Client: The target is a Nudix hydrolase domain-containing protein from Pseudomonadota: MTVWRPSQSIKVKALGLHWRAGRLLAAEVEDDKGRIKGVRPLGGTVEFGETWQQTLIREFREELDVDVKIDGVPLVLENIFRHEGMVGHEILFVAPVLFPEGAFAEATMIQFREDNGVLCTARWFSLKSLRLHGIPLFPEGLAEALSSGVRGDKGGKSETASSRPFNMN

The starting nanobody, numbered sequentially along its chain, is: EVQLQESGGGLVQAGGSLRLSCAASGRTSSIYAMGWFRQAPGKEREFVAEIYVEDGGTYYADSVKGRFTISRDNAKNTVYLQMNSLKPEDTAVYYCAALAFDGYITTYWGQGTQVTVSS

This is the structural model for those sequences.
């Protein structure tokens, strides 16, 4: 049985940040043995011919059957990582998304299936709780970027491909 | 490494109340959330309520919201489920669960306690 390994290409990903009462919706990330090593926001790979915005809309529709609206400018991250001796390389657009009114408003968790049929569980986490208990938020650096941005005013400068994330509403 | 012991189940008339308790022991410092699930005969185990250790945030299944309250002891090793306005459809085995992180996220389960609500 094959386990996942990074491809030898640069992948472009889009991740949607859904916040509810200061908590981020994040899905469980498994290691090779099926153990949950941390969490990550929902989203997926940008397909040929798609913008990252179209990717977010498609992925949330496919996985959660919700039509999201993108709310704000994206944080752009580069993630170079090692998994089982292989190097993976991703460029990620990470942006806030709004769910339709009432969608999952009372849910404590969301279960969905990825393309490989694996059942995944997503929950809402505070960044403080993740840090306090040492639970990794993938990709590396995301939790720090989101924490450092929480003190800024809304309506800041317009930037494309910024090295500094904008604050979340 | 974490052990959970439920108590407080029993038989109660519709409209009545029960309070379930769950005491955690072992490596309790790794627990970041505790909660309750239930399983009726012939049905899948379903979420009821949970509480987060860090900030005391609570979450409830739609079917119990407004009737059940989860709370945690100041000692941080025991959680409670106050069940009010009980209905026959609340009849189930109630399981305590603890979510812990020690390099991996692990769910620990109690043995379960029966709650029966008569009409």
């Amino acid at each position: 049985m094959t386990v996942w390994r990074p491809s030898q290409s640069i992948k472009v990903k889009a991740l949607g940040l859904h916040w509810r009462a200061g908590r981020l919706l994040a899905a469980e990330v498994e290691d090779d043995k099926g153990r949950i090593k941390g969490v990550r926001p929902l989203g997926g790979t940008v397909e040929f011919g798609e913008t990252w915005q179209q990717t977010l809309i498609r992925e949330f529709r496919e996985e959660l059957d919700v039509d999201v609206k993108i709310d704000g400018v994206p944080l752009v991250l580069e993630n170079i990582f090692r998994h089982e001796g292989m190097v993976g390389h991703e460029i990620l657009f990470v942006a806030p998304v709004l769910f339709p009114e009432g969608a999952f408003a009372e849910a404590t968790m969301i279960q969905f299936r990825e393309d490989n049929g694996v059942l995944c569980t997503a929950r809402w986490f505070s960044l403080k709780s993740l840090r306090l208990h040492g639970i990794p938020l993938f990709p590396e650096g995301l939790a720090e970027a989101l924490s450092s941005g929480v003190r800024g005013d809304k309506g800041g400068k317009s930037e494309t491909a910024s090295s500094r994330p904008f604050n979340m509403n | 490494e974490v052990q959970l012991q439920e108590s407080g189940g029993g038989l109660v008339q519709a409209g009545g109340s029960l309070r379930l308790s769950c005491a955690a022991s072992g490596r309790t410092s790794s627990i970041y959330a505790m909660g309750w699930f239930r399983q009726a005969p012939g049905k899948e185990r379903e979420f009821v309520a949970e509480i987060y250790v860090e900030d005391g945030g609570t979450y409830y299944a739609d079917s119990v919201k407004g009737r059940f309250t989860i709370s945690r002891d100041n000692a941080k090793n025991t959680v409670y489920l106050q069940m009010n306005s009980l209905k026959p459809e609340d009849t189930a085995v109630y399981y305590c669960a603890a979510l812990a992180f020690d390099g991996y996220i692990t769910t620990y389960w109690g043995q379960g306690t029966q709650v029966t609500v008569s009409s």

Consultant: All structures and outcomes here come from computation, not experiment.

Client: Does the Glu50Pro variant hold on to the target more tightly?

Consultant: Seemingly not; its predicted grip loosens. The binder's Glu50, in CDR2, only grazes the target's Thr108 and Arg123, yet with proline the complex cannot be placed reliably. Proline restricts the backbone and lacks an amide hydrogen, so it may disturb the local fold.

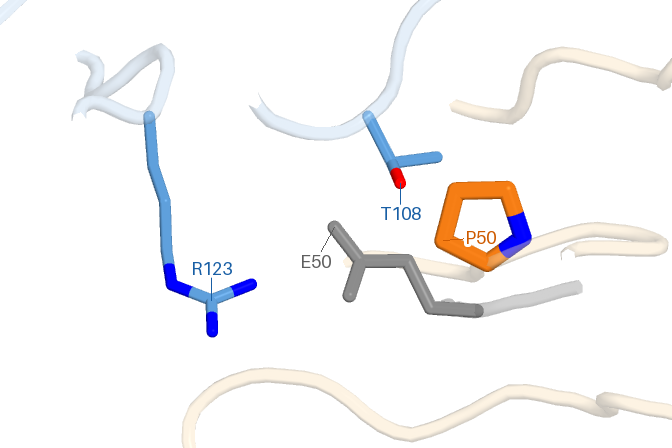
Glu50Pro beside the target's Thr108 and Arg123, with the old side chain gray, the new one orange and target residues blue. In every panel, a dashed line is a polar contact in that particular model; a bond that most other predictions lack is treated as absent in the text.

Client: Where does Asp55Leu stand relative to the reference, our best design so far?

Consultant: Behind it in predicted binding. Asp55, in CDR2, forms a salt bridge with the target's Arg23. Leucine is similar in shape but uncharged, and its binding position is uncertain. A greasy side chain probably suits this polar spot poorly.

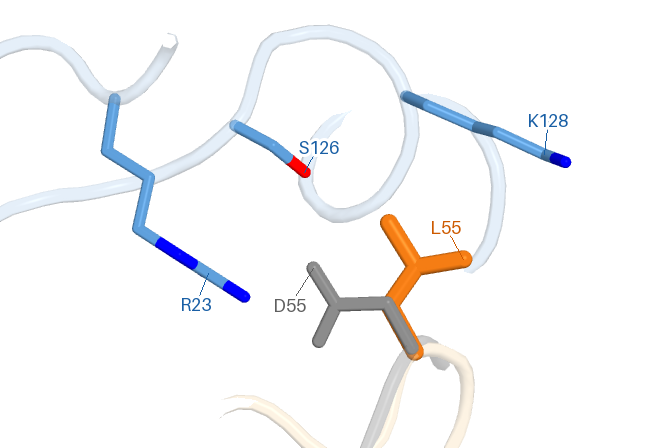
Asp55Leu laid onto the earlier pose, with the target's Arg23, Ser126 and Lys128.

Client: Briefly: Glu50Met and binding?

Consultant: No appreciable predicted effect. Methionine gives up glutamate's faint touch on the target's Thr108 and Arg123 and finds no lasting partner. The charge therefore seems dispensable, which supports a backbone explanation for proline's result.

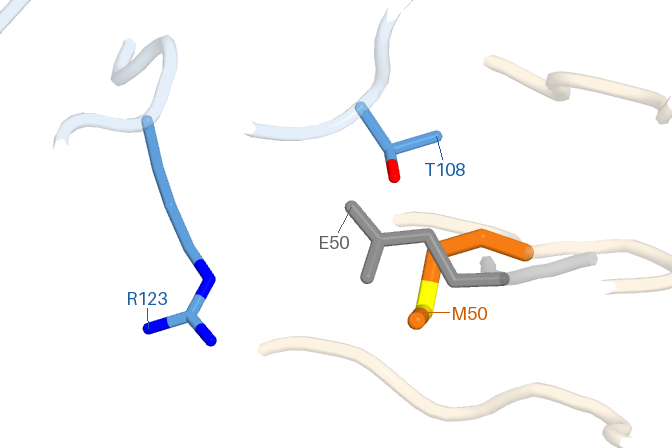
Glu50Met with the target's Thr108 and Arg123.

Client: Give me a call on Asp55Glu: keep, cut, or indifferent?

Consultant: Indifferent; predicted binding is flat. The longer acid trades the salt bridge to the target's Arg23 for a hydrogen bond to its Ser126. The neighbouring binder residue, Glu54, leaves the target's Ser126 and Ser129 and meets His133. The acids apparently can swap partners at little cost.

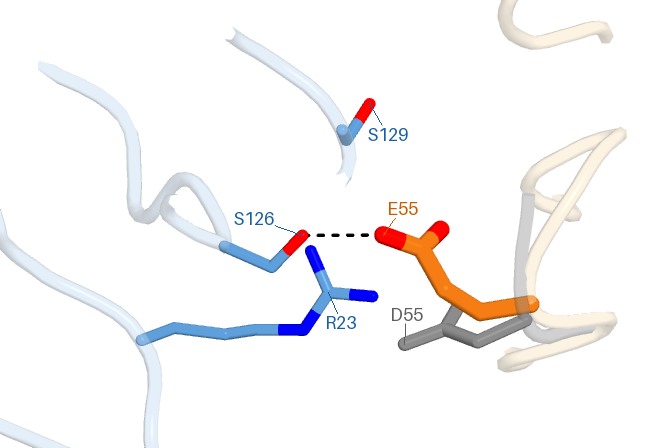
Asp55Glu with the target's Arg23, Ser126 and Ser129.

Client: Does Phe101Ser tighten the hold?

Consultant: Seemingly not; the modelled grip weakens. Phe101, in CDR3, rests against the target's Gly134, Ile135 and Pro136, a largely nonpolar stretch. With serine, no dependable arrangement emerges. It is probably too small and polar to cover that surface.

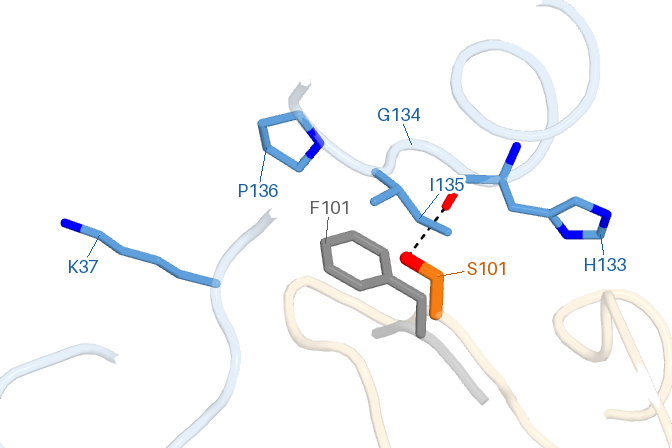
Phe101Ser with the target's Lys37 and His133 through Pro136.

Client: Where does Tyr52Phe + Glu54Asp stand?

Consultant: Level with the reference, as predicted. In CDR2, Tyr52 merely brushes the target's Arg23, Trp124 and Ser129, whereas phenylalanine settles against Arg23 and Phe125. The shorter Asp54 retains the hydrogen bond to the target's Ser126 and contact with Ser129, but loses Leu132 and the Lys128 salt bridge. Gain and loss may cancel, though neither substitution is seen alone.

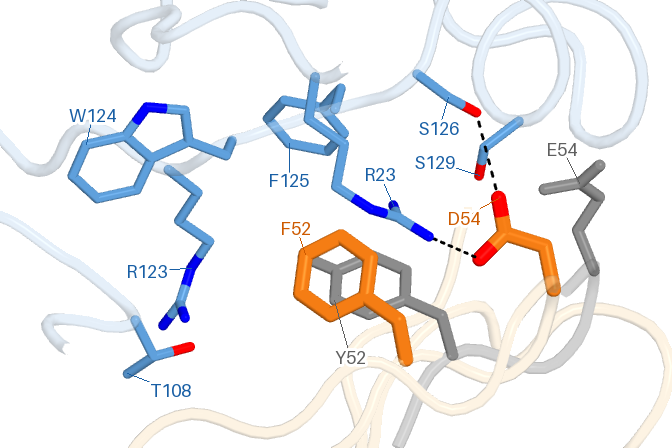
Tyr52Phe + Glu54Asp amid target residues including Arg23, Phe125, Ser126 and Ser129.

Client: Briefly: Ser29Asp + Gly57Val and binding?

Consultant: The pair is predicted to improve it and becomes the reference. In CDR1, Ser29 has no regular partner, while aspartate just reaches the target's His133. In CDR2, valine turns glycine's glancing contact with the target's Arg23 into real packing. The binder's Tyr59 stops leaning on that arginine and hydrogen bonds to Arg20, and its Asp62 eases off the target's like-charged Glu106. Any of these could help, so the credit stays shared.

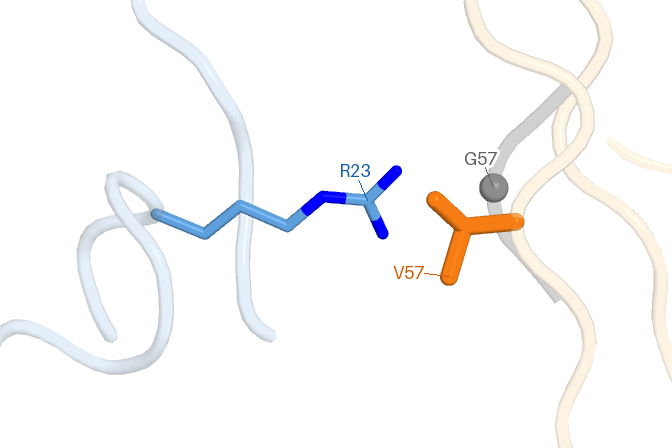
Gly57Val with the target's Arg23.

Client: Your call on Tyr59Thr?

Consultant: Indifferent; computed binding hardly moves. The short threonine in CDR2 loses tyrosine's hydrogen bond to the target's Arg20 and scarcely reaches Thr108. Meanwhile, the binder's Tyr52 gains a hydrogen bond to the target's Trp124 backbone, perhaps compensating, and Asp62 returns to the target's Glu106.

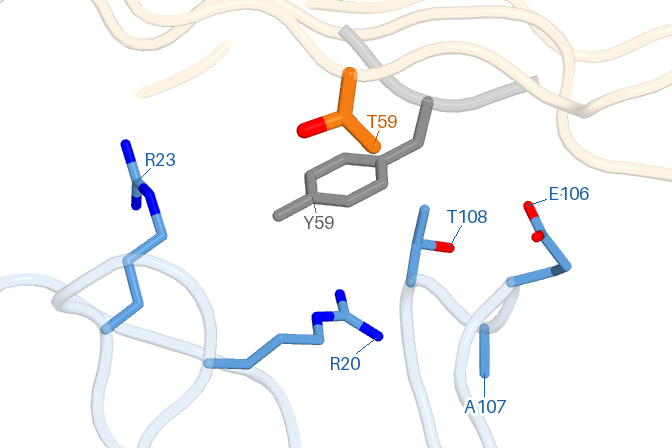
Tyr59Thr with the target's Arg20, Arg23 and Glu106 through Thr108.

Client: Does the Ile105Val variant hold on more tightly?

Consultant: Seemingly not; its predicted grip loosens greatly. Ile105, in CDR3, lies against the target's Ile36, and their backbones share a hydrogen bond. Valine is only one carbon smaller, yet leaves the docking uncertain. This position may need nonpolar reach, though the known contacts hardly explain so large a drop.

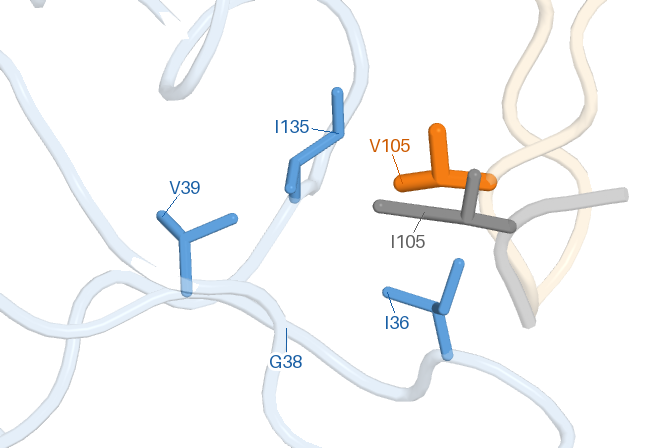
Ile105Val with the target's Ile36, Gly38, Val39 and Ile135.

Client: And where does Ile105Met stand?

Consultant: Far ahead in predicted binding, so it becomes the reference. Methionine preserves the backbone bond and packing with the target's Ile36 and extends to Gly38, Val39, Phe125 and Ile135. The binder's Glu54 also regains its salt bridge to the target's Lys128. A long, flexible chain seems to fill a hydrophobic hollow that the shorter, branched ones cannot.

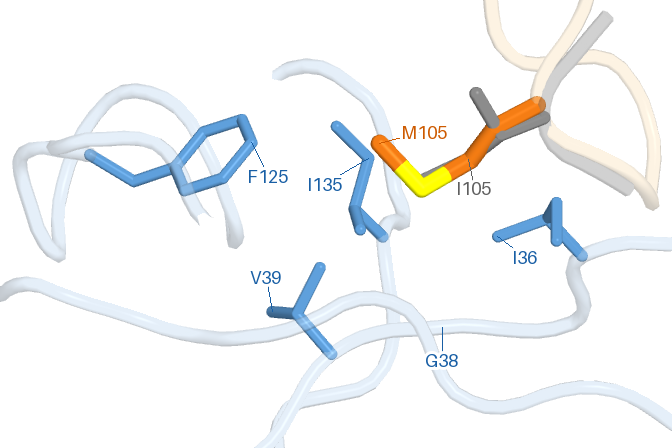
Ile105Met with the target's Ile36, Gly38, Val39, Phe125 and Ile135.

Client: Briefly: Tyr52Val + Phe101Tyr and binding?

Consultant: The pair badly impairs it in the prediction. Tyr52 by now rests on the target's Arg23, which valine only skims. Tyr101 keeps phenylalanine's contacts and adds a hydrogen bond to the target's Lys37 backbone, and the binder's Tyr32 and Glu54 pick up the target's Ser129. However, Met105 withdraws from the target's Gly38 and Val39, and Tyr59 loses its bond to Arg20. Lost packing may outweigh the new hydrogen bonds, but either substitution could be responsible.

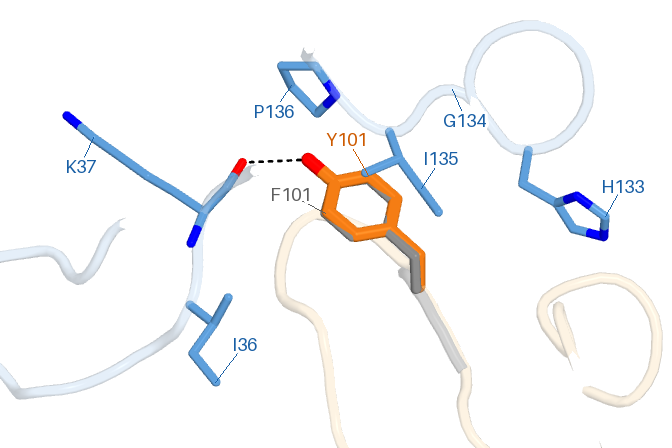
Phe101Tyr with the target's Ile36, Lys37 and His133 through Pro136.

Client: Keep, cut, or indifferent on Asp55Tyr?

Consultant: Cut; predicted binding worsens sharply. Tyrosine abandons the salt bridge with the target's Arg23 and lies against Lys128 and Ser129, while the binder's Asp62 sits near the target's similarly charged Glu106. With glutamate tolerated and both leucine and tyrosine unfavorable, negative charge here seems to matter more than one particular bridge.

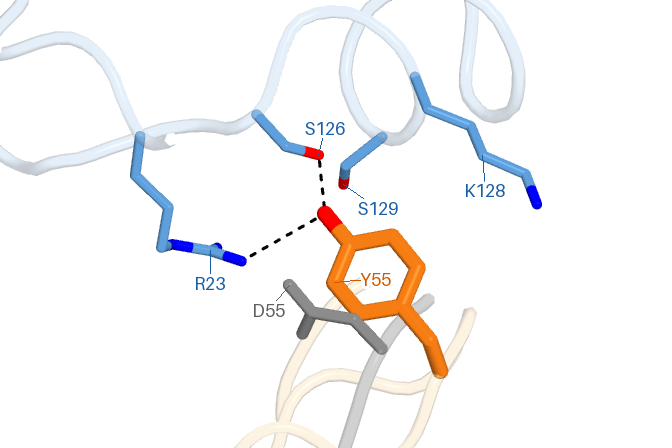
Asp55Tyr with the target's Arg23, Ser126, Lys128 and Ser129.

Client: Does Phe101Leu give a tighter hold?

Consultant: Seemingly yes, by a large predicted margin, making it the reference. Leucine keeps the target's Ile135 but exchanges Gly134 and Pro136 for Ser129 and His133, and the nanobody shifts. Its Tyr32, in CDR1, leaves the target's His133 and Ile135 to hydrogen bond with Arg23 and the backbones of Trp124 and Ser126, while Glu54 stops resting on Lys128. A smaller but still hydrophobic side chain may permit this better seating.

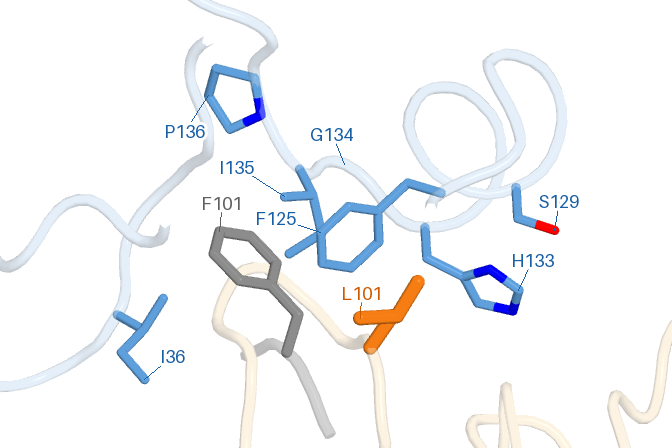
Phe101Leu amid target residues including Ser129, His133 and Ile135.

Client: Where does Ser30Gln stand against the reference?

Consultant: Level with it in modelled binding. Serine and glutamine at this CDR1 position both just graze the target's His133, so the extra length appears to add nothing.

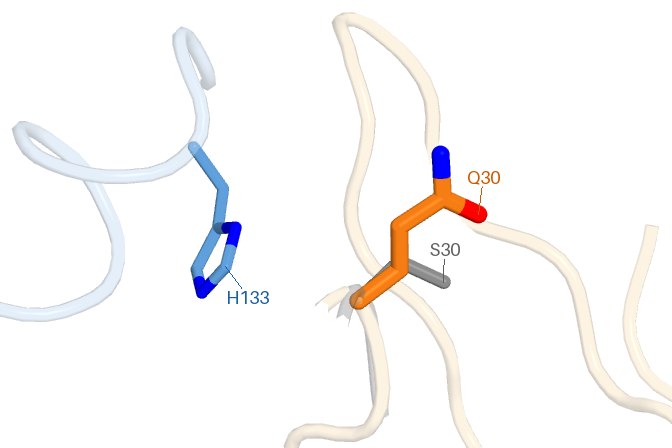
Ser30Gln with the target's His133.

Client: Briefly: Tyr52Thr + Leu101Arg and binding?

Consultant: The pair is predicted to impair it severely. It replaces the ring lying on the target's Arg23 and the leucine against its Ser129, His133 and Ile135, and no trustworthy placement results. Threonine may be too short, or arginine's charge unwelcome on a partly nonpolar surface; their effects cannot be separated.

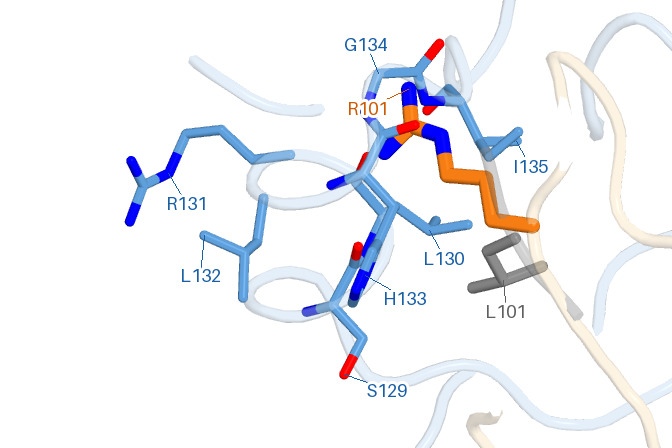
Leu101Arg laid onto the earlier pose, with the target's Ser129 through Ile135.

Client: Which design comes out best overall?

Consultant: The one carrying Ser29Asp + Gly57Val + Ile105Met + Phe101Leu, with a confidently modelled interface and predicted binding far better than the start: EVQLQESGGGLVQAGGSLRLSCAASGRTDSIYAMGWFRQAPGKEREFVAEIYVEDGVTYYADSVKGRFTISRDNAKNTVYLQMNSLKPEDTAVYYCAALALDGYMTTYWGQGTQVTVSS

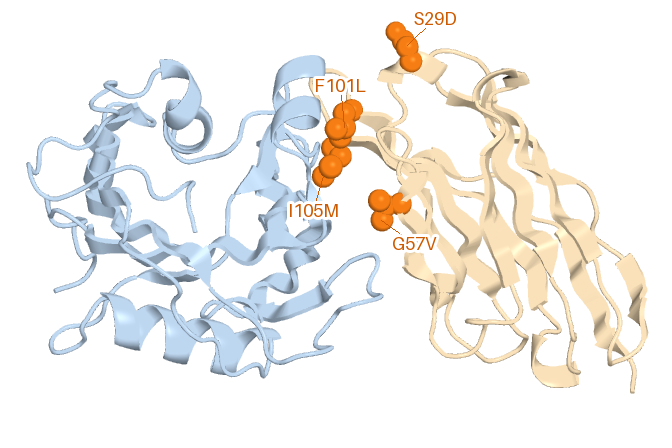
The final complex, target pale blue and binder pale orange, with side chains that differ from the start as orange spheres.

Client: What does this target want from a binder?

Consultant: The predictions favor well-fitted hydrophobic side chains in CDR3. Position 105 does best with methionine, which in the final design meets the target's Glu28, Ile36 and Phe125 and keeps the backbone bond to Ile36. Position 101 does best with leucine, against the target's Ser129, His133 and Ile135.

Around the target's Arg23, they favor an acid at binder position 55 and probably an aromatic ring at 52, although that position only changes in pairs. Asp29 and Val57 are favored together. The binder's Tyr32 bonds to the target's Arg23 and nearby backbone, and Tyr104 to Arg35, but neither is varied. Binder positions 30 and 59 look more forgiving.

The predictions argue against proline at 50, leucine or tyrosine at 55, serine at 101 and valine at 105. They also disfavor pairing a small residue at 52 with tyrosine or arginine at 101.